The starting design is a 66-residue helical minibinder set against an SMI1-KNR4 cell-wall protein from Pseudonocardiaceae. Its second helix sits at the centre of the interface, its first leans on the target's C-terminal end, and its fourth runs along a surface rich in acidic residues.

Target sequence: MPDTVDDVVEHLVSLGLAAREDLVPCSATEIEEIRAVQRVPALPGQYVDFLRTMGRSAGRFLRGSDFFYPQLVELVEEARDLLAENDVAHLMLPGSVVVGLHQGYQVYWMEPGEPSGRVHWYDEGEESVTRSWPSLVDFLVAQADEQKRVIDTYRL

Starting binder sequence: SIVEALVKNKEIFITNPEPHDAVSKKESPQEVVEFYNILKARGDLKLADPKVLRKLEKAVEHEAKR

Here is the predicted structure of the unmutated complex.
């Protein structure tokens, strides 16, 4: 059972979603830039591990979404604005970290917590969160499994 | 190509939000734009589920800002 970002890497490789050489980490400077844009005193440990491991690129994994530096930095406020525009800003707890934005209409964020807070998904048009995961690692594993299933189902 | 597969299966992917969401995570932003443009040229956008159409339009708009 994956419970660390390193376990997620092994899972991605086993599914063929990324080779280890496809994983491009953020630098310490880039991670600090993300922390500053998120306006939090510290990033959860699993998120730091994610950024230090694949924060700039992860092969085929999540490539249709903005989870990676530098695009994520530019989109943190866009993600928060999306919730406000839909009158659901209250769904995102204070201190939460935006971890991804999918093509301008779905937002992923993580609550405060160590080594991870709960991860939520907002699909534009909904009145509430309809999907959540207990941690960032659980979220990443679930996304990898879903992506593999889609690839296999539609022979992509 | 992924775009060819999407066009071949367009009824599934443009009328159902869940399969659309799942596949959109695999495609590059350029592939989403190409798919949208093919649908538009064929007059197929009118067949799309409103939620899917909104998502396609948002993705094209988002990519145009890059």
């Amino acid at each position: 059972m994956p419970d660390t970002v390193d376990d997620v890497v092994e899972h991605l490789v086993s599914l063929g979603l990324a080779a280890r050489e496809d994983l491009v980490p953020c630098s310490a400077t880039e991670i600090e830039e993300i922390r500053a844009v998120q306006r939090v005193p510290a990033l959860p440990g699993q998120y730091v591990d994610f950024l230090r491991t694949m924060g700039r690129s992860a092969g085929r994994f999540l490539r249709g979404s903005d989870f990676f530096y530098p695009q994520l930095v530019e989109l943190v406020e866009e993600a928060r604005d999306l919730l406000a525009e839909n009158d659901v800003a209250h769904l995102m707890l204070p201190g939460s970290v935006v971890v991804g934005l999918h093509q301008g209409y779905q937002v992923y964020w993580m609550e405060p917590g160590e080594p991870s807070g709960r991860v939520h998904w907002y699909d534009e048009g909904e009145e509430s969160v309809t999907r959540s995961w207990p941690s960032l690692v659980d979220f990443l594993v679930a996304q990898a499994d879903e992506q593999k299933r889609v690839i296999d189902t539609y022979r992509l | 190509s992924i775009v060819e597969a999407l066009v071949k299966n367009k009824e599934i992917f443009i009328t159902n939000p869940e399969p659309h969401d799942a596949v959109s995570k695999k495609e590059s932003p350029q592939e989403v734009v190409e798919f949208y443009n093919i649908l538009k040229a064929r007059g197929d956008l009118k067949l799309a589920d409103p939620k899917v159409l909104r998502k396609l339009e948002k993705a094209v708009e988002h990519e145009a800002k890059r």

Binder F13 and V23 rest against target Y154, while binder K25 pairs its backbone with that of target G64. All structures and outcomes here come from computational predictions of the interface, and none has been measured.

## Trial 1: H62Y

Binder H62, in helix 4, lies against target L75, Q103 and G104. What does H62Y do?

It is predicted to be harmless but no real gain, so the starting design remains the parent. Tyrosine keeps those contacts, reaches target L101 and hydrogen bonds to target D66. Losses elsewhere, including binder V23 against target V150, may offset this.

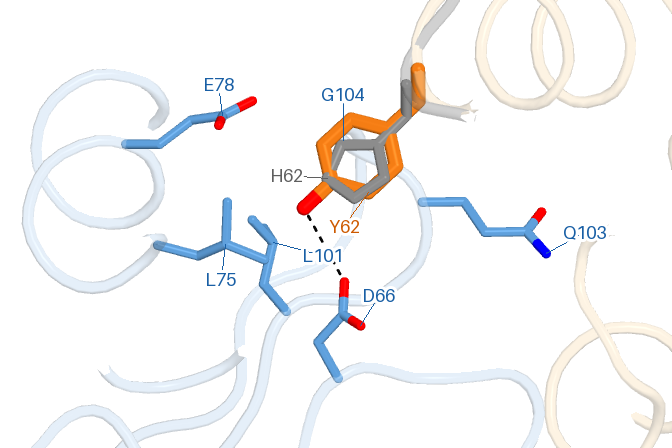
H62Y near target D66, L75 and Q103, with the old side chain gray, the new one orange and target residues blue. Here and below, any dashes link polar atoms that lie close in one sampled model; some don't hold up in repeat predictions, and the text doesn't count them.

## Trial 2: S28Q/K65N

Binder S28, in a loop, grazes target R63, and binder K65 forms a salt bridge with target E78. How does S28Q/K65N fare?

It is predicted to weaken binding greatly, and no reliable pose emerges. Losing the charge pair may contribute, but the two mutations cannot be separated.

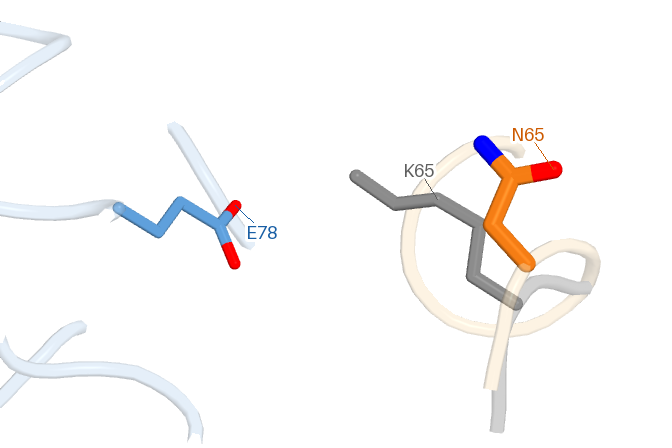
K65N beside target E78, with the variant laid onto the parent's pose.

## Trial 3: H62Y/R66M

The binder's last residue, R66, pairs with target D66. What if H62Y, beside target Q103, returns as H62Y/R66M?

The pair is predicted to be very harmful, leaving the binder's placement uncertain. Since H62Y alone is tolerated, suspicion falls on R66M, whose neutral side chain cannot form the salt bridge.

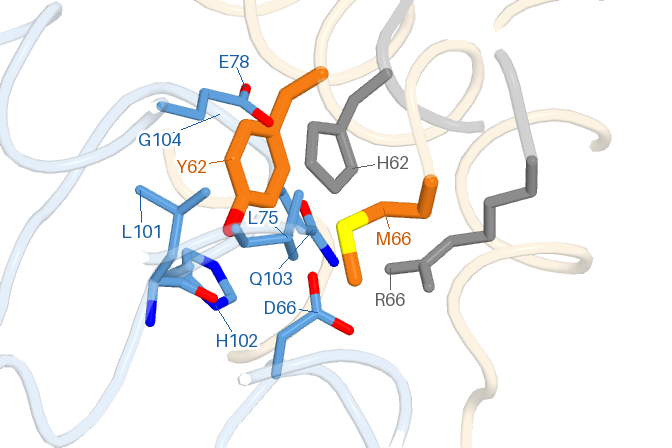
H62Y/R66M overlaid on the parent's pose, near target D66, L75 and Q103.

## Trial 4: D21P/R66P

Binder D21, in helix 2, hydrogen bonds to target Q106. What happens when D21P/R66P replaces both it and the arginine facing target D66?

The variant is predicted to bind far more weakly and cannot be placed with confidence. Proline can reproduce neither side-chain interaction, and it may also distort helix 2.

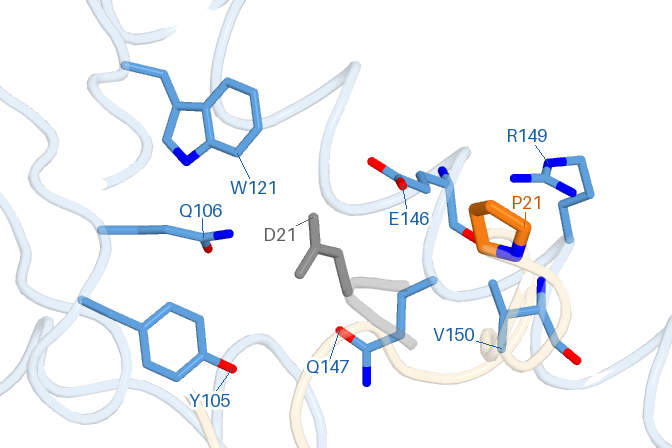
D21P superimposed on the parent's pose, near target Q106 and W121.

## Trial 5: P19E

Binder P19, early in helix 2, only brushes target Y154. What comes of P19E?

It is predicted to strengthen binding greatly and becomes the parent. The glutamate forms a salt bridge with target R149 and both hydrogen bonds to and lies against target Y154, which binder N9 now touches too. Its charge and reach probably turn an idle position into an anchor.

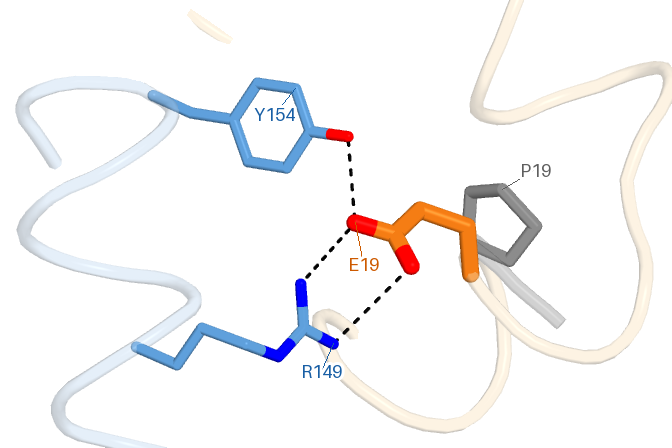
P19E with target R149 and Y154.

## Trial 6: E31F/K58G

In this parent, binder E31 in helix 3 pairs with target R63, while binder K58 in helix 4 lies along target Y105 and pairs with target E124. What does E31F/K58G do?

It is predicted to impair binding severely. The phenylalanine finds no lasting contact, and the glycine just skims target Q103. Both salt bridges are gone, which likely outweighs new ones made by binder K26 and E27.

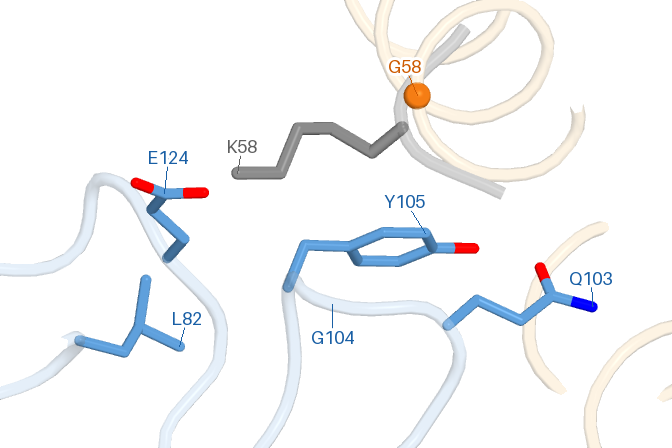
K58G near target Q103, Y105 and E124.

## Trial 7: F13I/E19Y

Binder F13 and E19 both touch target Y154, and the glutamate also pairs with target R149. How does F13I/E19Y compare?

It is predicted to bind much more weakly, with no dependable pose. Tyrosine lacks the charge that suits target R149, a plausible cause, though isoleucine may share the blame.

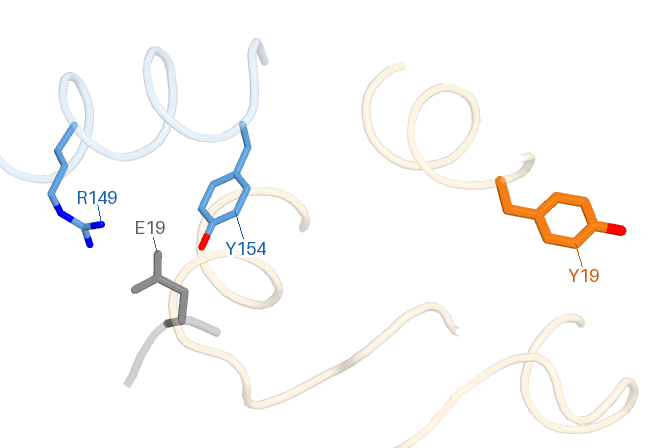
E19Y laid onto the parent's pose, beside target R149 and Y154.

## Trial 8: N9L

Binder N9, in helix 1, rests on target Y154. What follows from N9L alone?

The mutation is predicted to be very harmful. Leucine holds no steady contact, and binder F13 loses target Y154 as binder K8 engages it instead. This suggests that helix 1 shifts into a poorer position.

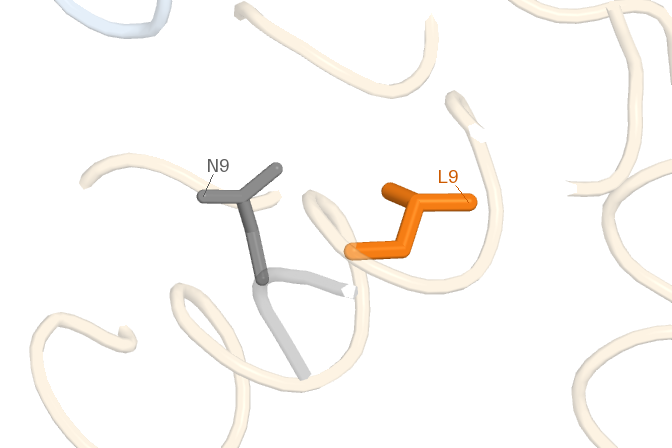
N9L with the parent laid onto the new pose and no target residue close enough to draw.

## Trial 9: E19I/D21L

Binder E19 engages target R149 and Y154, while binder D21 contacts target Q106 and W121, near the like charge of target D123. What is the effect of E19I/D21L?

It is predicted to weaken binding sharply. Isoleucine still touches target Y154, and leucine target Q106 and W121, but the salt bridge and hydrogen bonds vanish. Nonpolar contact and relief from repulsion apparently cannot replace them.

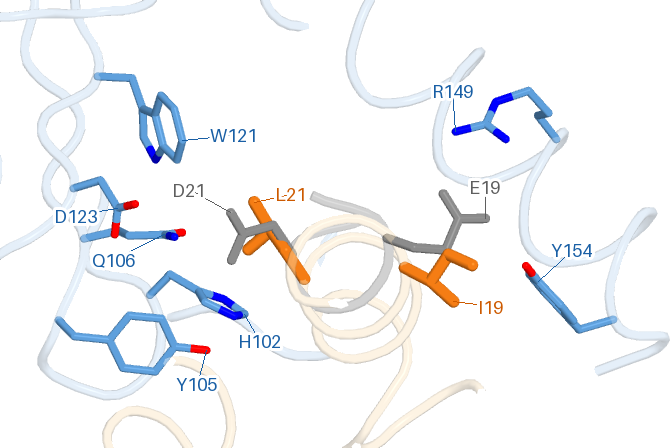
E19I/D21L among target Q106, W121, R149 and Y154.

## Trial 10: E31D/K55R

Binder E31 pairs with target R63, and binder K55 crosses target Y105 to pair with target D123. What does E31D/K55R, which keeps both charges, do?

It is predicted to impair binding. Arginine preserves the lysine's contacts, but aspartate loses its partner, perhaps because it is too short. Binder H62 also loses a hydrogen bond to target E78.

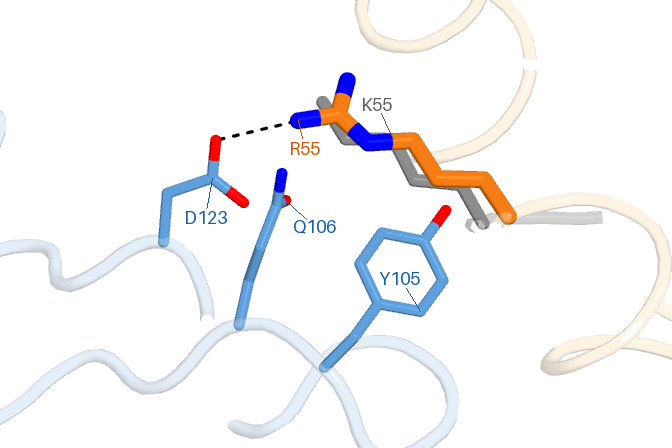
K55R with target Y105, Q106 and D123.

## Trial 11: E31D/K58N

And what of E31D/K58N, which alters the binder's salt-bridge partners for target R63 and E124?

This variant is predicted to bind more weakly. Asparagine stays against target Y105, but neither new residue makes a salt bridge, which probably accounts for the decline.

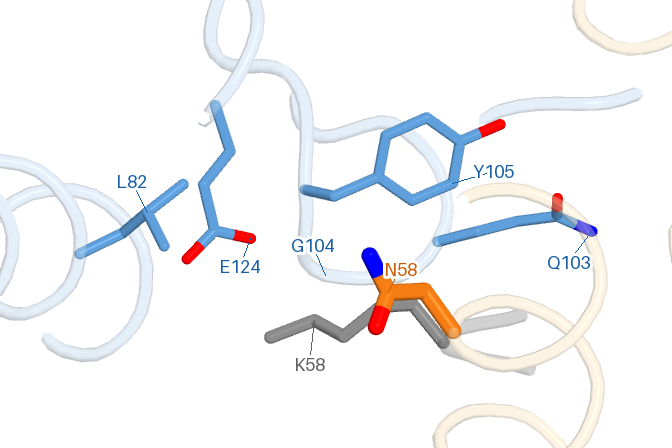
K58N beside target Y105 and E124.

## Trial 12: S28M/K58R

Binder S28 hardly reaches target R63, while binder K58 contacts target Y105 and E124. Where does S28M/K58R lead?

It is predicted to weaken binding greatly. Arginine keeps both contacts and adds a salt bridge to target E85, while methionine finds no stable partner. The cost may lie elsewhere, since binder F13 leaves target Y154 and binder E31 parts from target R63.

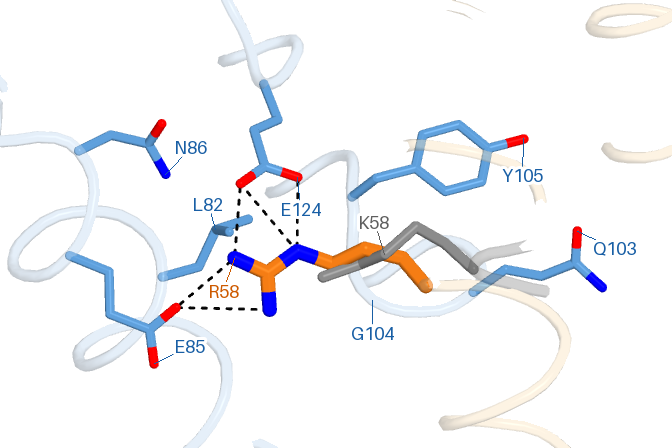
K58R with target E85, Y105 and E124.

## Trial 13: F13W/K58Q

Binder F13 sits on target Y154, and binder K58 spans target Y105 and E124. How does F13W/K58Q turn out?

It is predicted to be very harmful, and the pose is unresolved. The larger ring may fit poorly and glutamine cannot form a salt bridge, so either could be responsible.

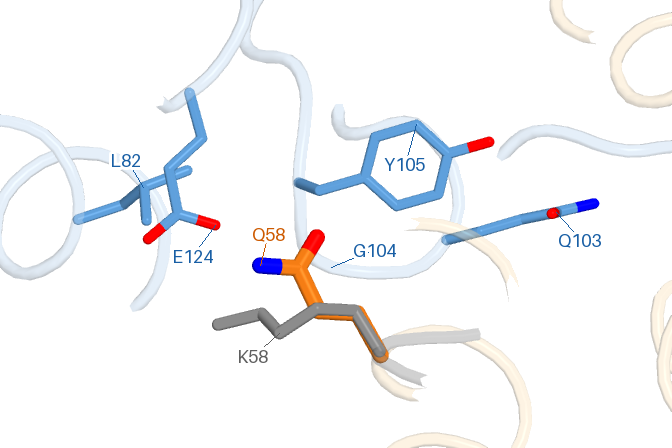
K58Q overlaid on the parent's pose, near target Y105 and E124.

## Trial 14: N9L/F13W

Binder N9 and F13, a helical turn apart, both meet target Y154. What happens with N9L/F13W?

The pair is predicted to impair binding severely. Leucine merely grazes target L156, tryptophan has no lasting contact, and binder E19 loses its hydrogen bond to target Y154. N9L is damaging alone, so this shows only that tryptophan does not rescue it.

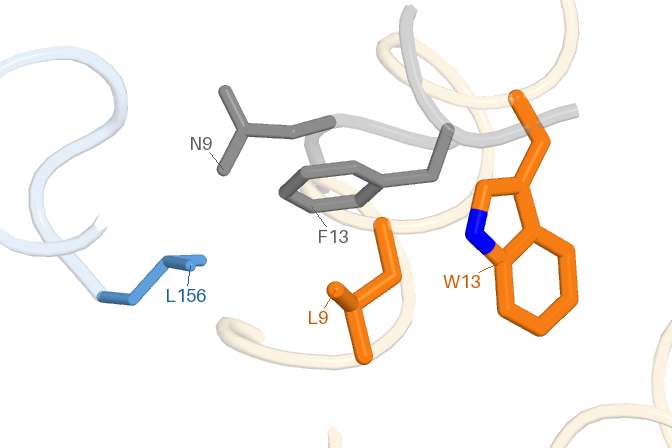
N9L/F13W near target L156, with the parent laid onto the new pose.

## Trial 15: F13L/K26A

Binder F13 touches target Y154, and binder K26, ending helix 2, lies against target I151 and L156. What does F13L/K26A do?

It is predicted to improve binding, and both mutations join P19E in the parent. Leucine keeps the contact with target Y154, binder V23 regains it, and alanine settles against target Q147. Removing a charge from nonpolar surroundings may help, though neither mutation is tested alone.

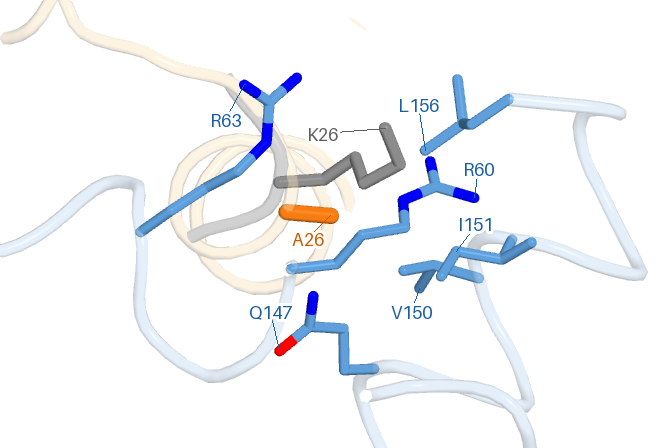
K26A among target Q147, I151 and L156.

## Trial 16: K58M/H62K

Binder K58 pairs with target E124, and binder H62 hydrogen bonds to target E78 while resting on target Q103 and G104. How does K58M/H62K fare?

It is predicted to bind far more weakly, with no trustworthy pose. Methionine gives up the charge, and a flexible lysine may substitute poorly for the histidine ring.

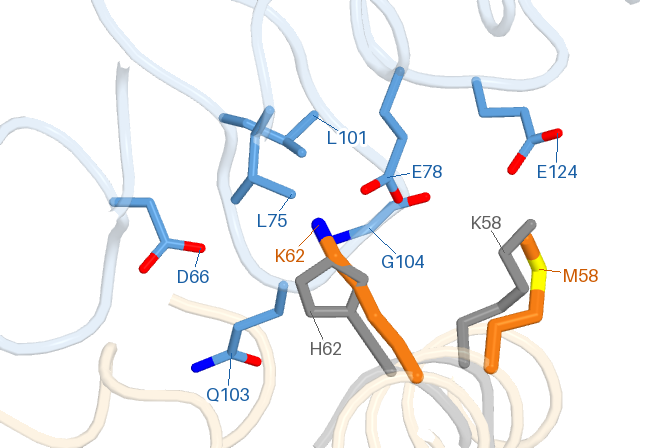
K58M/H62K superimposed on the parent's pose, near target E78, Q103 and E124.

## Trial 17: H20F/E27V

Binder H20, in helix 2, skims target Y105, and binder E27, in the following loop, shares a backbone hydrogen bond with target G64. What comes of H20F/E27V?

The variant is predicted to bind more tightly and becomes the parent. Valine keeps the backbone bond and meets target L156, binder P29 settles on target G64, and phenylalanine remains peripheral. The valine's nonpolar contact is the likelier cause, though it is not isolated.

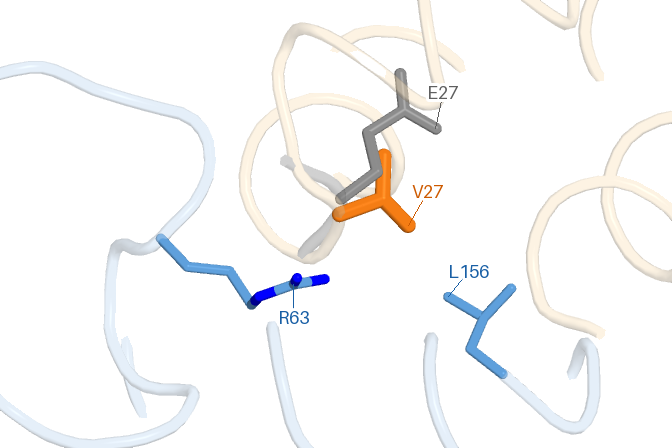
E27V with target R63 and L156.

## Trial 18: E19D/S28M

Binder E19 holds target R149 and Y154, and binder S28 brushes target R63. What is the effect of E19D/S28M?

It is predicted to weaken binding. Aspartate keeps the glutamate's contacts and methionine lies against target R63, but binder E31 loses that arginine and binder V27 loses target L156. Methionine may disturb the loop, or the shorter acid may tug the binder out of place.

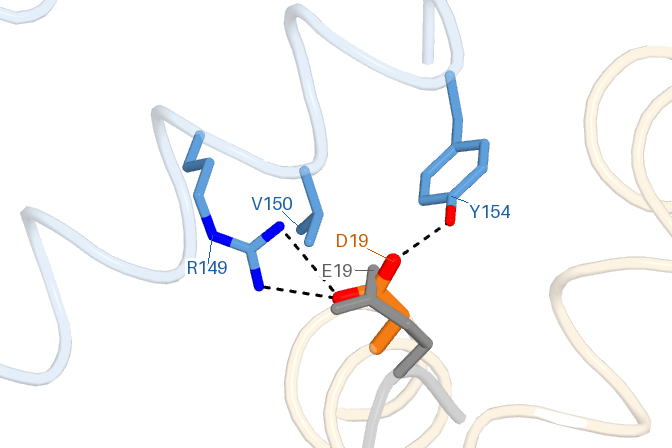
E19D beside target R149, V150 and Y154.

## What the target wants

The best design carries F13L/P19E/H20F/K26A/E27V. It is predicted to bind far more tightly than the start, with a confidently modelled interface.

Final binder sequence: SIVEALVKNKEILITNPEEFDAVSKAVSPQEVVEFYNILKARGDLKLADPKVLRKLEKAVEHEAKR

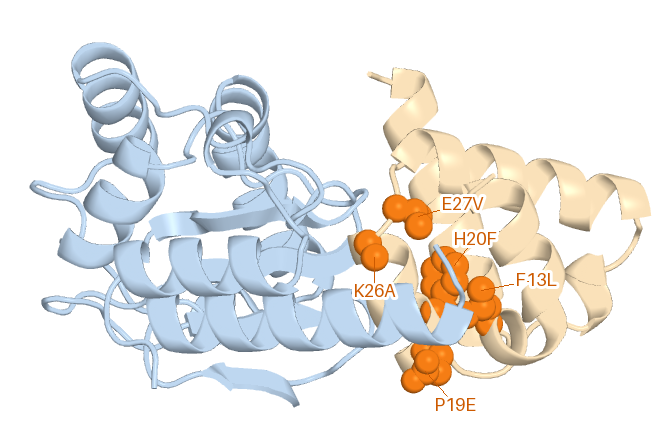
The final complex, with the target pale blue, the binder pale orange and side chains that differ from the start as orange spheres.

The predictions most clearly favor glutamate at binder position 19, where it engages both target R149 and Y154. Around that tyrosine, they favor keeping binder N9 and V23, with leucine or phenylalanine at position 13. At the centre, binder D21, S24 and K25 supply hydrogen bonds, and the best design has small nonpolar residues at positions 26 and 27, against target Q147 and L156.

Elsewhere, the predictions favor long charged side chains, with binder E31, K55, K58 and R66 facing target R63, D123, E124 and D66 respectively, although this evidence comes from paired mutations. Binder position 62 accepts histidine or tyrosine. The predictions argue against leucine at binder position 9, against shortening or neutralizing the salt-bridge partners, and against gaining a local contact at the cost of the grip on target Y154.